Student: The target is a thioredoxin from Eubacteriales, with this sequence: MAERIHAGDFDSKVLADGTFALVDFYSDSCVPCKRMSPVLAELEESYAGKLYVGKVNIAYEPELVEKYEVSSAPTLVFFKDGKEIQRLTGVQKKADLEKFISENV

The starting binder is a nanobody, numbered sequentially along its chain rather than by an antibody scheme: QVQLQESGGGLVQAGGSLRLSCAASGRTSNILFMGWFRQAPGKEREFVAAVIFPADSTYNADSVKGRFTISRDNAKNTVSLQMNSLKPEDTAVYYCAALALLSTADGFKLYWGQGTQVTVSS

Backbone model:
Amino acid sequence: MAERIHAGDFDSKVLADGTFALVDFYSDSCVPCKRMSPVLAELEESYAGKLYVGKVNIAYEPELVEKYEVSSAPTLVFFKDGKEIQRLTGVQKKADLEKFISENV
Amino acid sequence: QVQLQESGGGLVQAGGSLRLSCAASGRTSNILFMGWFRQAPGKEREFVAAVIFPADSTYNADSVKGRFTISRDNAKNTVSLQMNSLKPEDTAVYYCAALALLSTADGFKLYWGQGTQVTVSS
């Protein structure tokens, strides 16, 4: 299950050099966001050791919402070596996410 | 849509106090948080403090912990920032912000006030 990230540990878990991360920005009131949970769990299992998978509850993270200009949920953001490299809004299929992952592992 | 109106800024000497207030109007029923950011000249905007709805949990930036207290007023669409032990480094334009859901969908928007100037003289 994807780890919940807070503003205080975001830099160390997501932005560290040598890290490839997928972050799901969600809210508890977002019905489509629930469809991402099983997809993220599968990706976390399939890419253990190669991809960090985490989630951010936007209702509880005003710093991160402002910093990353997140304007909808779900918003899925890939980070590599401390930089955002791709952003996808709305529910995503596992296969589409795997295309981006395979290009970066 | 949400409109935000700040009040309470001004000039104060170091060590003094100010209380900022922010009132939300418009479509306020789906606000997820309200809070404050600030921007000093030539610097990036930074987070100050927020109240998370509906439980009214609060968060403060480390730089203001112990000095600033954010609270939600009984009207529930107003937050206040009590700023004590002010330092010259606190000089900035303070912006109220509110994150609100757009309708019932998965969209949301961060709304901003016009800003209120706080100046702390040494």

How does it sit?

Tutor: All structures and binding effects here are computed, not measured. The nanobody covers a helical stretch of the target, Pro62 to Glu66, and neighboring loops. Its CDR1 and CDR2 gather around target Ala59, Tyr60 and Pro62, while CDR3 reaches Ile58 and forms backbone hydrogen bonds with Ser71 and Ala73. The framework also takes part, with binder Arg45 forming a salt bridge to target Glu66. Each variant is compared with the best design so far, the reference.

Student: Binder Phe108 in CDR3 lies against target Ile58 and Val70 through Ala73. What does F108Y do?

Tutor: The modelled interface deteriorates. Tyrosine keeps the backbone bond to target Ser71 and adds hydrogen bonds to Ser27 and Ser29, but loses contact with Val70. The new bonds may not repay the cost of taking a hydroxyl out of water in this setting.

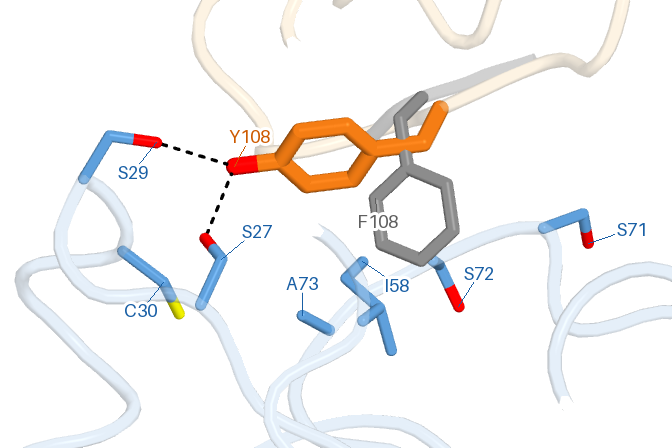
F108Y near target Ser27, Ser29, Ile58 and Ser71, with the old side chain gray, the new one orange and target residues blue. Dashes in these pictures mark polar contacts in a single prediction; a bond that most other predictions lack is treated as absent in the text.

Student: Binder Leu99, also in CDR3, rests on target Ile58. How about L99T?

Tutor: It is predicted to diminish binding sharply, and no reliable placement emerges. Threonine is shorter and more polar, so it probably covers that hydrophobic spot poorly.

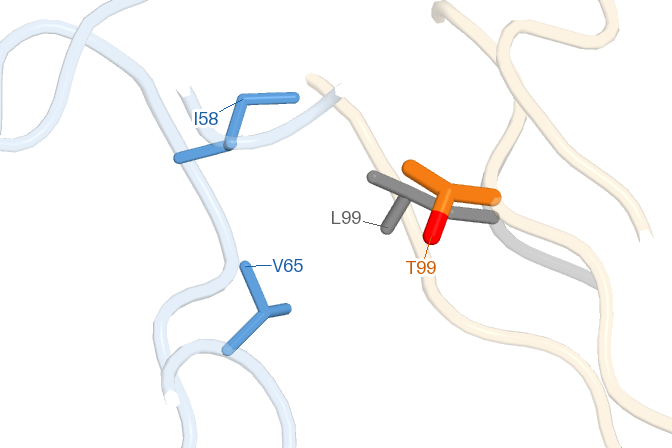
L99T beside target Ile58 and Val65.

Student: Suppose we combine L99Y, G107M and L110H. Binder Leu99 meets target Ile58, Gly107 grazes Ser71 and Ser72, and Leu110 leans on Glu66.

Tutor: The modelled interface deteriorates badly, leaving the nanobody's position uncertain. Polar rings replacing leucines could be responsible, as could lost glycine flexibility, but the effects cannot be separated.

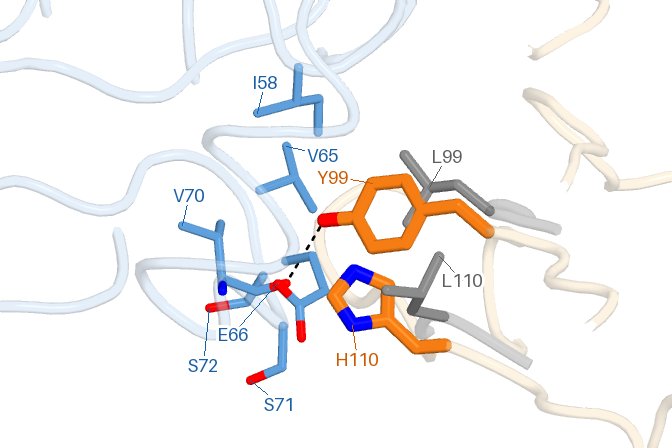
L99Y and L110H with target Ile58, Val65, Glu66 and Val70.

Student: What about L110R alone, where the binder's leucine touches target Glu66?

Tutor: That is predicted to diminish binding. Arginine forms a salt bridge with Glu66, touches Glu69 and hydrogen-bonds to the Val70 backbone. However, binder Leu32 and Phe33 lose target Ala59, Leu99 trades Ile58 for Val65, and Ile52 picks up Pro62. The nanobody seems to shift, sacrificing useful packing for the polar contacts.

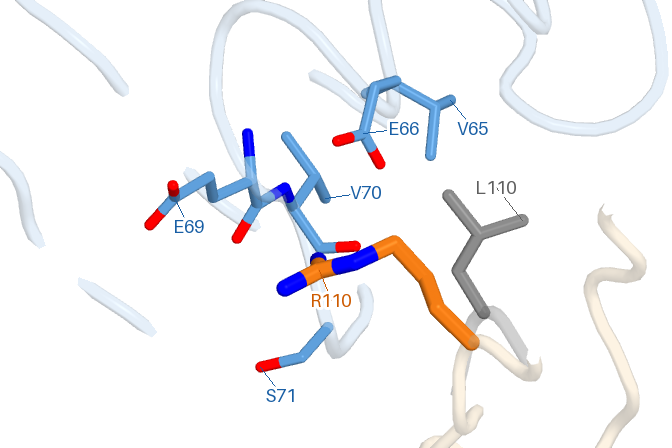
L110R near target Glu66, Glu69 and Val70.

Student: Take L99I, D106I and F108Y together. Binder Leu99 and Phe108 share target Ile58, while Asp106 touches Pro32 and bonds to Ala73 through its backbone.

Tutor: Predicted binding is greatly diminished, with no dependable bound arrangement. F108Y was already unfavorable alone, and isoleucines, which branch close to the backbone, might distort CDR3. No single substitution can be blamed.

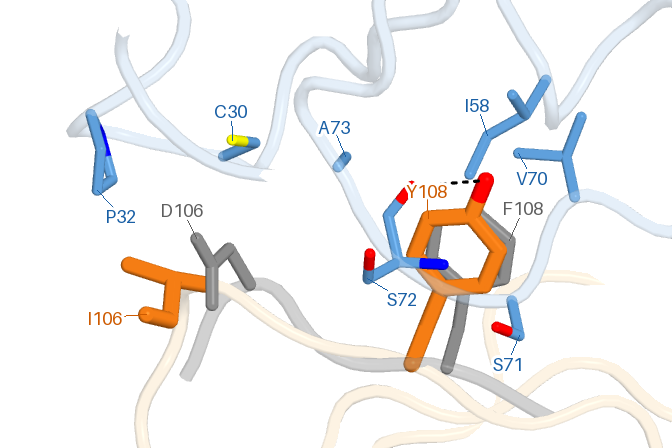
F108Y and D106I with target Pro32, Ile58, Ser71 and Ala73.

Student: And L101D, D106N and K109R? Binder Leu101 only brushes target Ser29, Asp106 meets Pro32 and Ala73, and Lys109 has no lasting contact.

Tutor: Here the modelled interface deteriorates. Asp101 gains a hydrogen bond to target Ser29, Asn106 keeps the old contacts, and Arg109 stays unengaged. These contacts do not explain the decline.

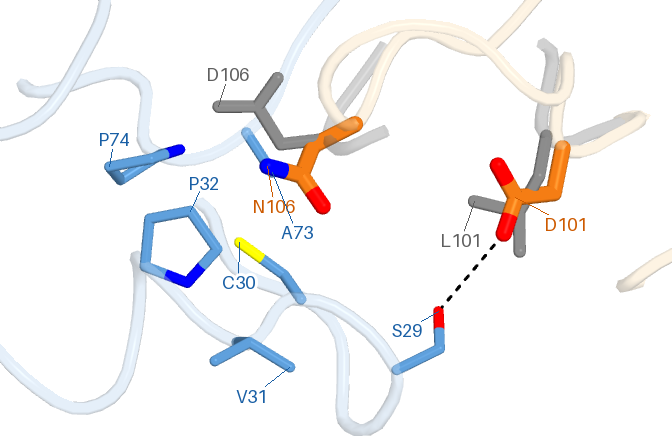
D106N and L101D near target Ser29, Pro32 and Ala73.

Student: In CDR1, binder Phe33 covers target Ala59 and Pro62. What follows from F33Y?

Tutor: A large deterioration of the modelled interface, which no longer settles into a trustworthy pose. Only a hydroxyl is added, so perhaps it lands against nonpolar surface without a partner.

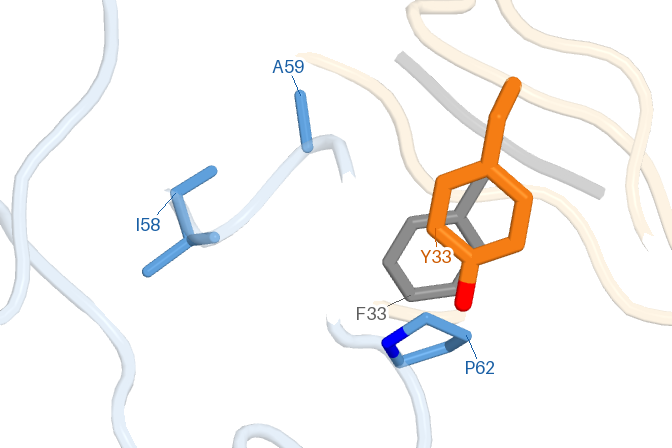
F33Y beside target Ile58, Ala59 and Pro62.

Student: Binder Ile52 in CDR2 contacts target Ala59 and Tyr60. How does I52W fare?

Tutor: It is expected to diminish binding severely, and the docking becomes uncertain. Tryptophan may be too bulky for the space isoleucine fills.

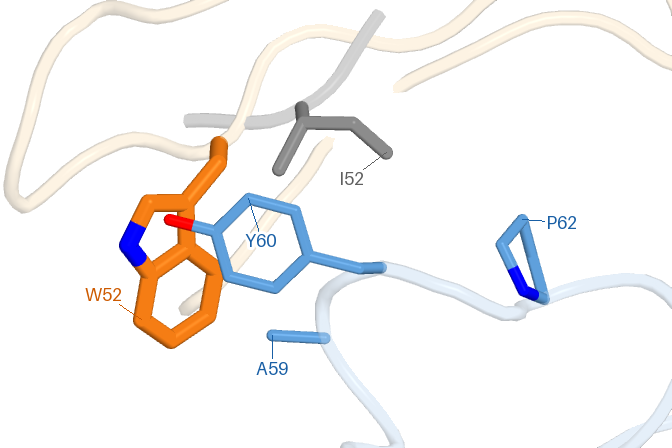
I52W with target Ala59, Tyr60 and Pro62.

Student: Back at binder Leu110, against target Glu66, what about L110M?

Tutor: The modelled interface improves, and this variant becomes the reference. Methionine keeps the Glu66 contact, although binder Asp106 loses target Pro32. The contacts show no obvious gain, but a flexible, uncharged chain may fit here without the shift seen with arginine.

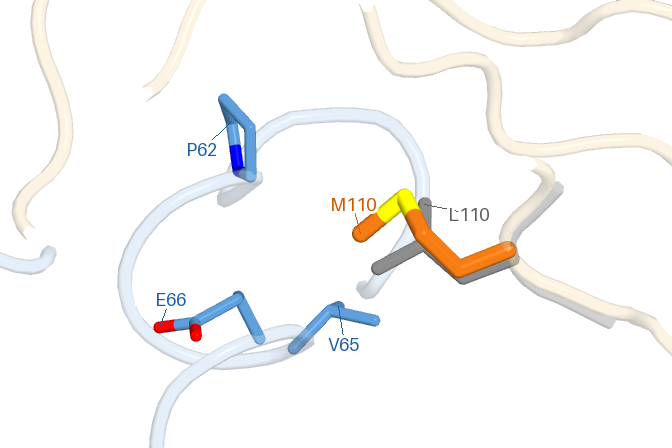
L110M near target Pro62, Val65 and Glu66.

Student: What if F33W and L99F come together? Binder Phe33 sits over target Ala59 and Pro62, and Leu99 over Ile58.

Tutor: The pair is predicted to boost binding, and both are carried forward. Each keeps its old contacts and reaches target Val65, while Trp33 also hydrogen-bonds to the Ile58 backbone. Binder Phe108 gives up target Val70 and Ala73. The larger rings plausibly fill the hydrophobic patch better, and tryptophan's polar group finds a partner as tyrosine's may not have. The credit belongs to the pair.

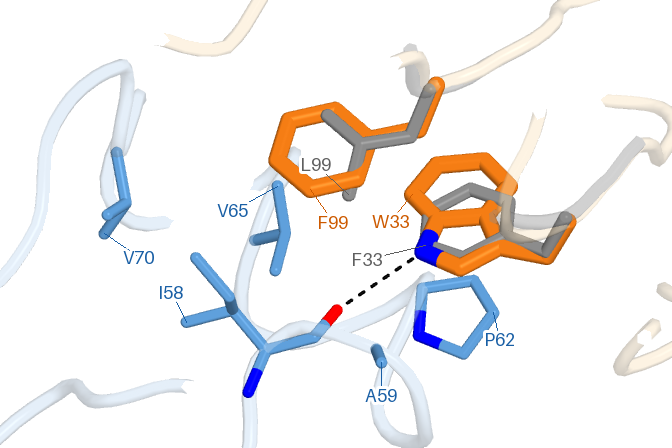
F33W and L99F with target Ile58, Ala59, Pro62 and Val65.

Student: Consider D106R with F108L. Binder Asp106 has its backbone bond to target Ala73, and Phe108 touches Ile58, Ser71 and Ser72.

Tutor: With these, the modelled interface deteriorates. Leu108 keeps the same partners, including the Ser71 backbone bond, but Arg106 loses the Ala73 bond and only skims the target. That loss is a plausible cause, though the smaller leucine may contribute.

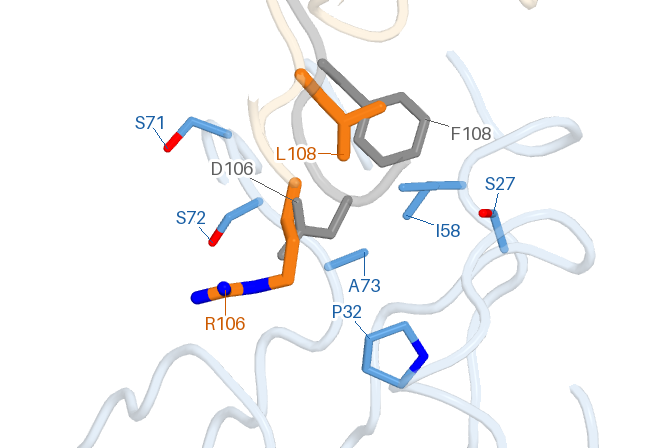
F108L and D106R near target Ile58, Ser71, Ser72 and Ala73.

Student: Binder Leu101 hardly reaches target Ser29. What does L101R do?

Tutor: It is predicted to boost binding and joins the reference. Arginine hydrogen-bonds to Ser29, and a long polar side chain may suit this edge. Asp101 made such a bond in an unfavorable variant, though, so the bond itself guarantees nothing.

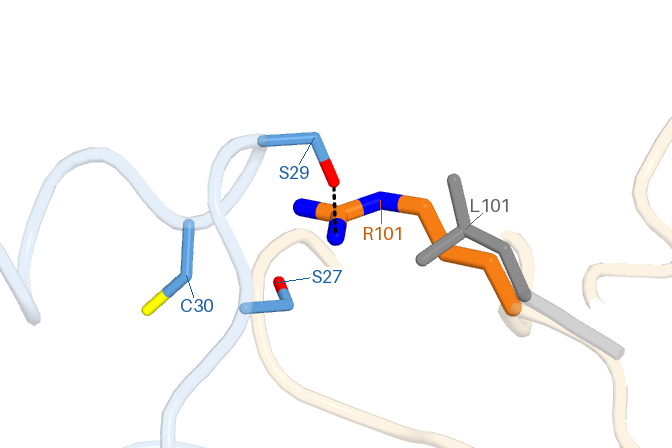
L101R beside target Ser27, Ser29 and Cys30.

Student: How about P54I, G107R and F108Y? Binder Pro54 has no stable contact, Gly107 grazes target Ser71 and Ser72, and Phe108 rests on those serines and Ile58.

Tutor: The modelled interface improves, so all three enter the reference. Ile54 now meets target Tyr60, binder Tyr59 gains target Pro62, and Tyr108 adds a hydrogen bond to Ser27. Arg107 remains marginal. Since F108Y alone was unfavorable earlier, the extra CDR2 packing is a tempting explanation, but the surroundings have changed and nothing isolates it.

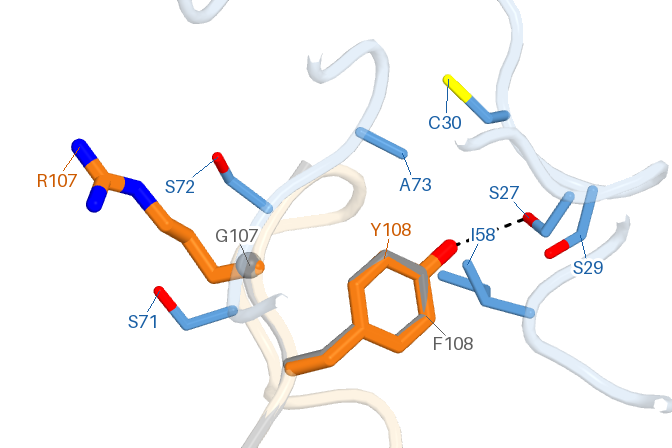
F108Y and G107R with target Ser27, Ile58, Ser71 and Ser72.

Student: Binder Phe99 spans target Ile58 and Val65. What happens with F99R?

Tutor: Predicted binding diminishes steeply. Arginine keeps Val65 and bonds to the target's Val70 backbone, but abandons Ile58. Binder Trp33 loses its hydrogen bond and its Val65 contact, and Arg45 loses its salt bridge. A charge in this hydrophobic center appears to unsettle the wider interface.

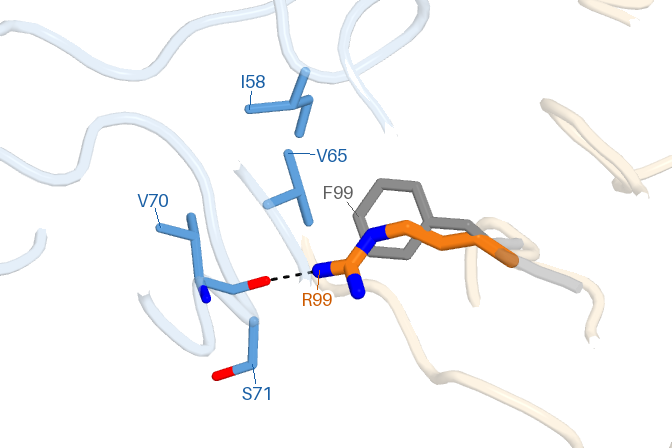
F99R near target Ile58, Val65 and Val70.

Student: And W33L? Binder Trp33 bonds to the target's Ile58 backbone and covers Ala59, Pro62 and Val65.

Tutor: The modelled interface is about as good as before, and the reference stays. Leucine retains only Pro62, and binder Met110 loses a contact it had acquired with target Val65. The contacts do not explain this tolerance, but it suggests that tryptophan's hydrogen bond is dispensable.

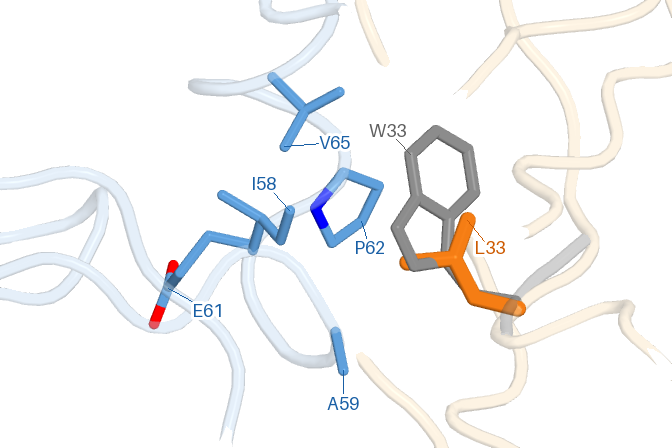
W33L with target Ile58, Ala59, Pro62 and Val65.

Student: What of Y59R, R101Y and Y108L? Binder Tyr59 touches target Pro62 and bonds to Glu63, while Arg101 now only brushes Ser29. Tyr108 bonds to Ser27 and contacts Ile58, Ser71 and Ser72.

Tutor: Predicted binding is essentially unchanged, so the reference stands. Arg59 instead forms a salt bridge with target Glu61 and a hydrogen bond to the Tyr60 backbone. Tyr101 bonds to Ser27 and Ser29, while Leu108 loses Ser27 but keeps the rest. Gains and losses may cancel.

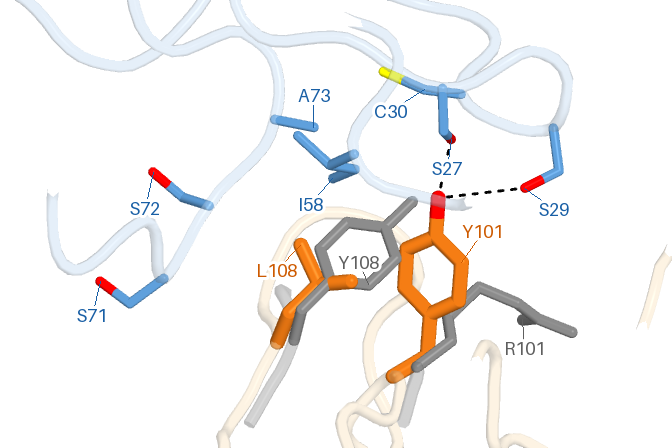
Y108L and R101Y near target Ser27, Ser29, Ile58 and Ser71.

Student: Which design comes out best overall?

Tutor: The one carrying F33W, P54I, L99F, L101R, G107R, F108Y and L110M. Its modelled interface is confidently placed and greatly improved over the start. Its sequence is: QVQLQESGGGLVQAGGSLRLSCAASGRTSNILWMGWFRQAPGKEREFVAAVIFIADSTYNADSVKGRFTISRDNAKNTVSLQMNSLKPEDTAVYYCAAFARLSTADRYKMYWGQGTQVTVSS

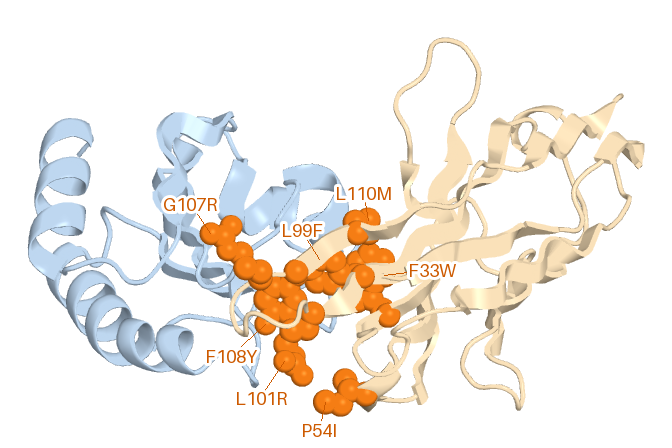
The final complex, with the target pale blue, the binder pale orange and side chains that differ from the start as orange spheres.

Student: So what does this target want from a binder?

Tutor: The predictions favor hydrophobic coverage of target Ile58, Ala59, Pro62 and Val65. That means phenylalanine or leucine at binder position 99, and tryptophan, leucine or phenylalanine at 33. Target Tyr60 is served by isoleucines at 52 and 54. Around target Glu66, the favored arrangement is methionine at 110 alongside framework Phe37, Trp112 and the Arg45 salt bridge, with Phe47 on Pro62 and Glu63.

They also favor keeping the backbone bonds from binder 106 and 108 to target Ala73 and Ser71, with a sizeable aromatic or aliphatic residue at 108. Polar side chains fit best at the edges, as with binder Arg101 near target Ser29.

Avoid threonine or arginine at binder 99, tyrosine at 33, tryptophan at 52 and arginine at 110. In these predictions, an added hydrogen bond or salt bridge does not make up for disturbed central packing.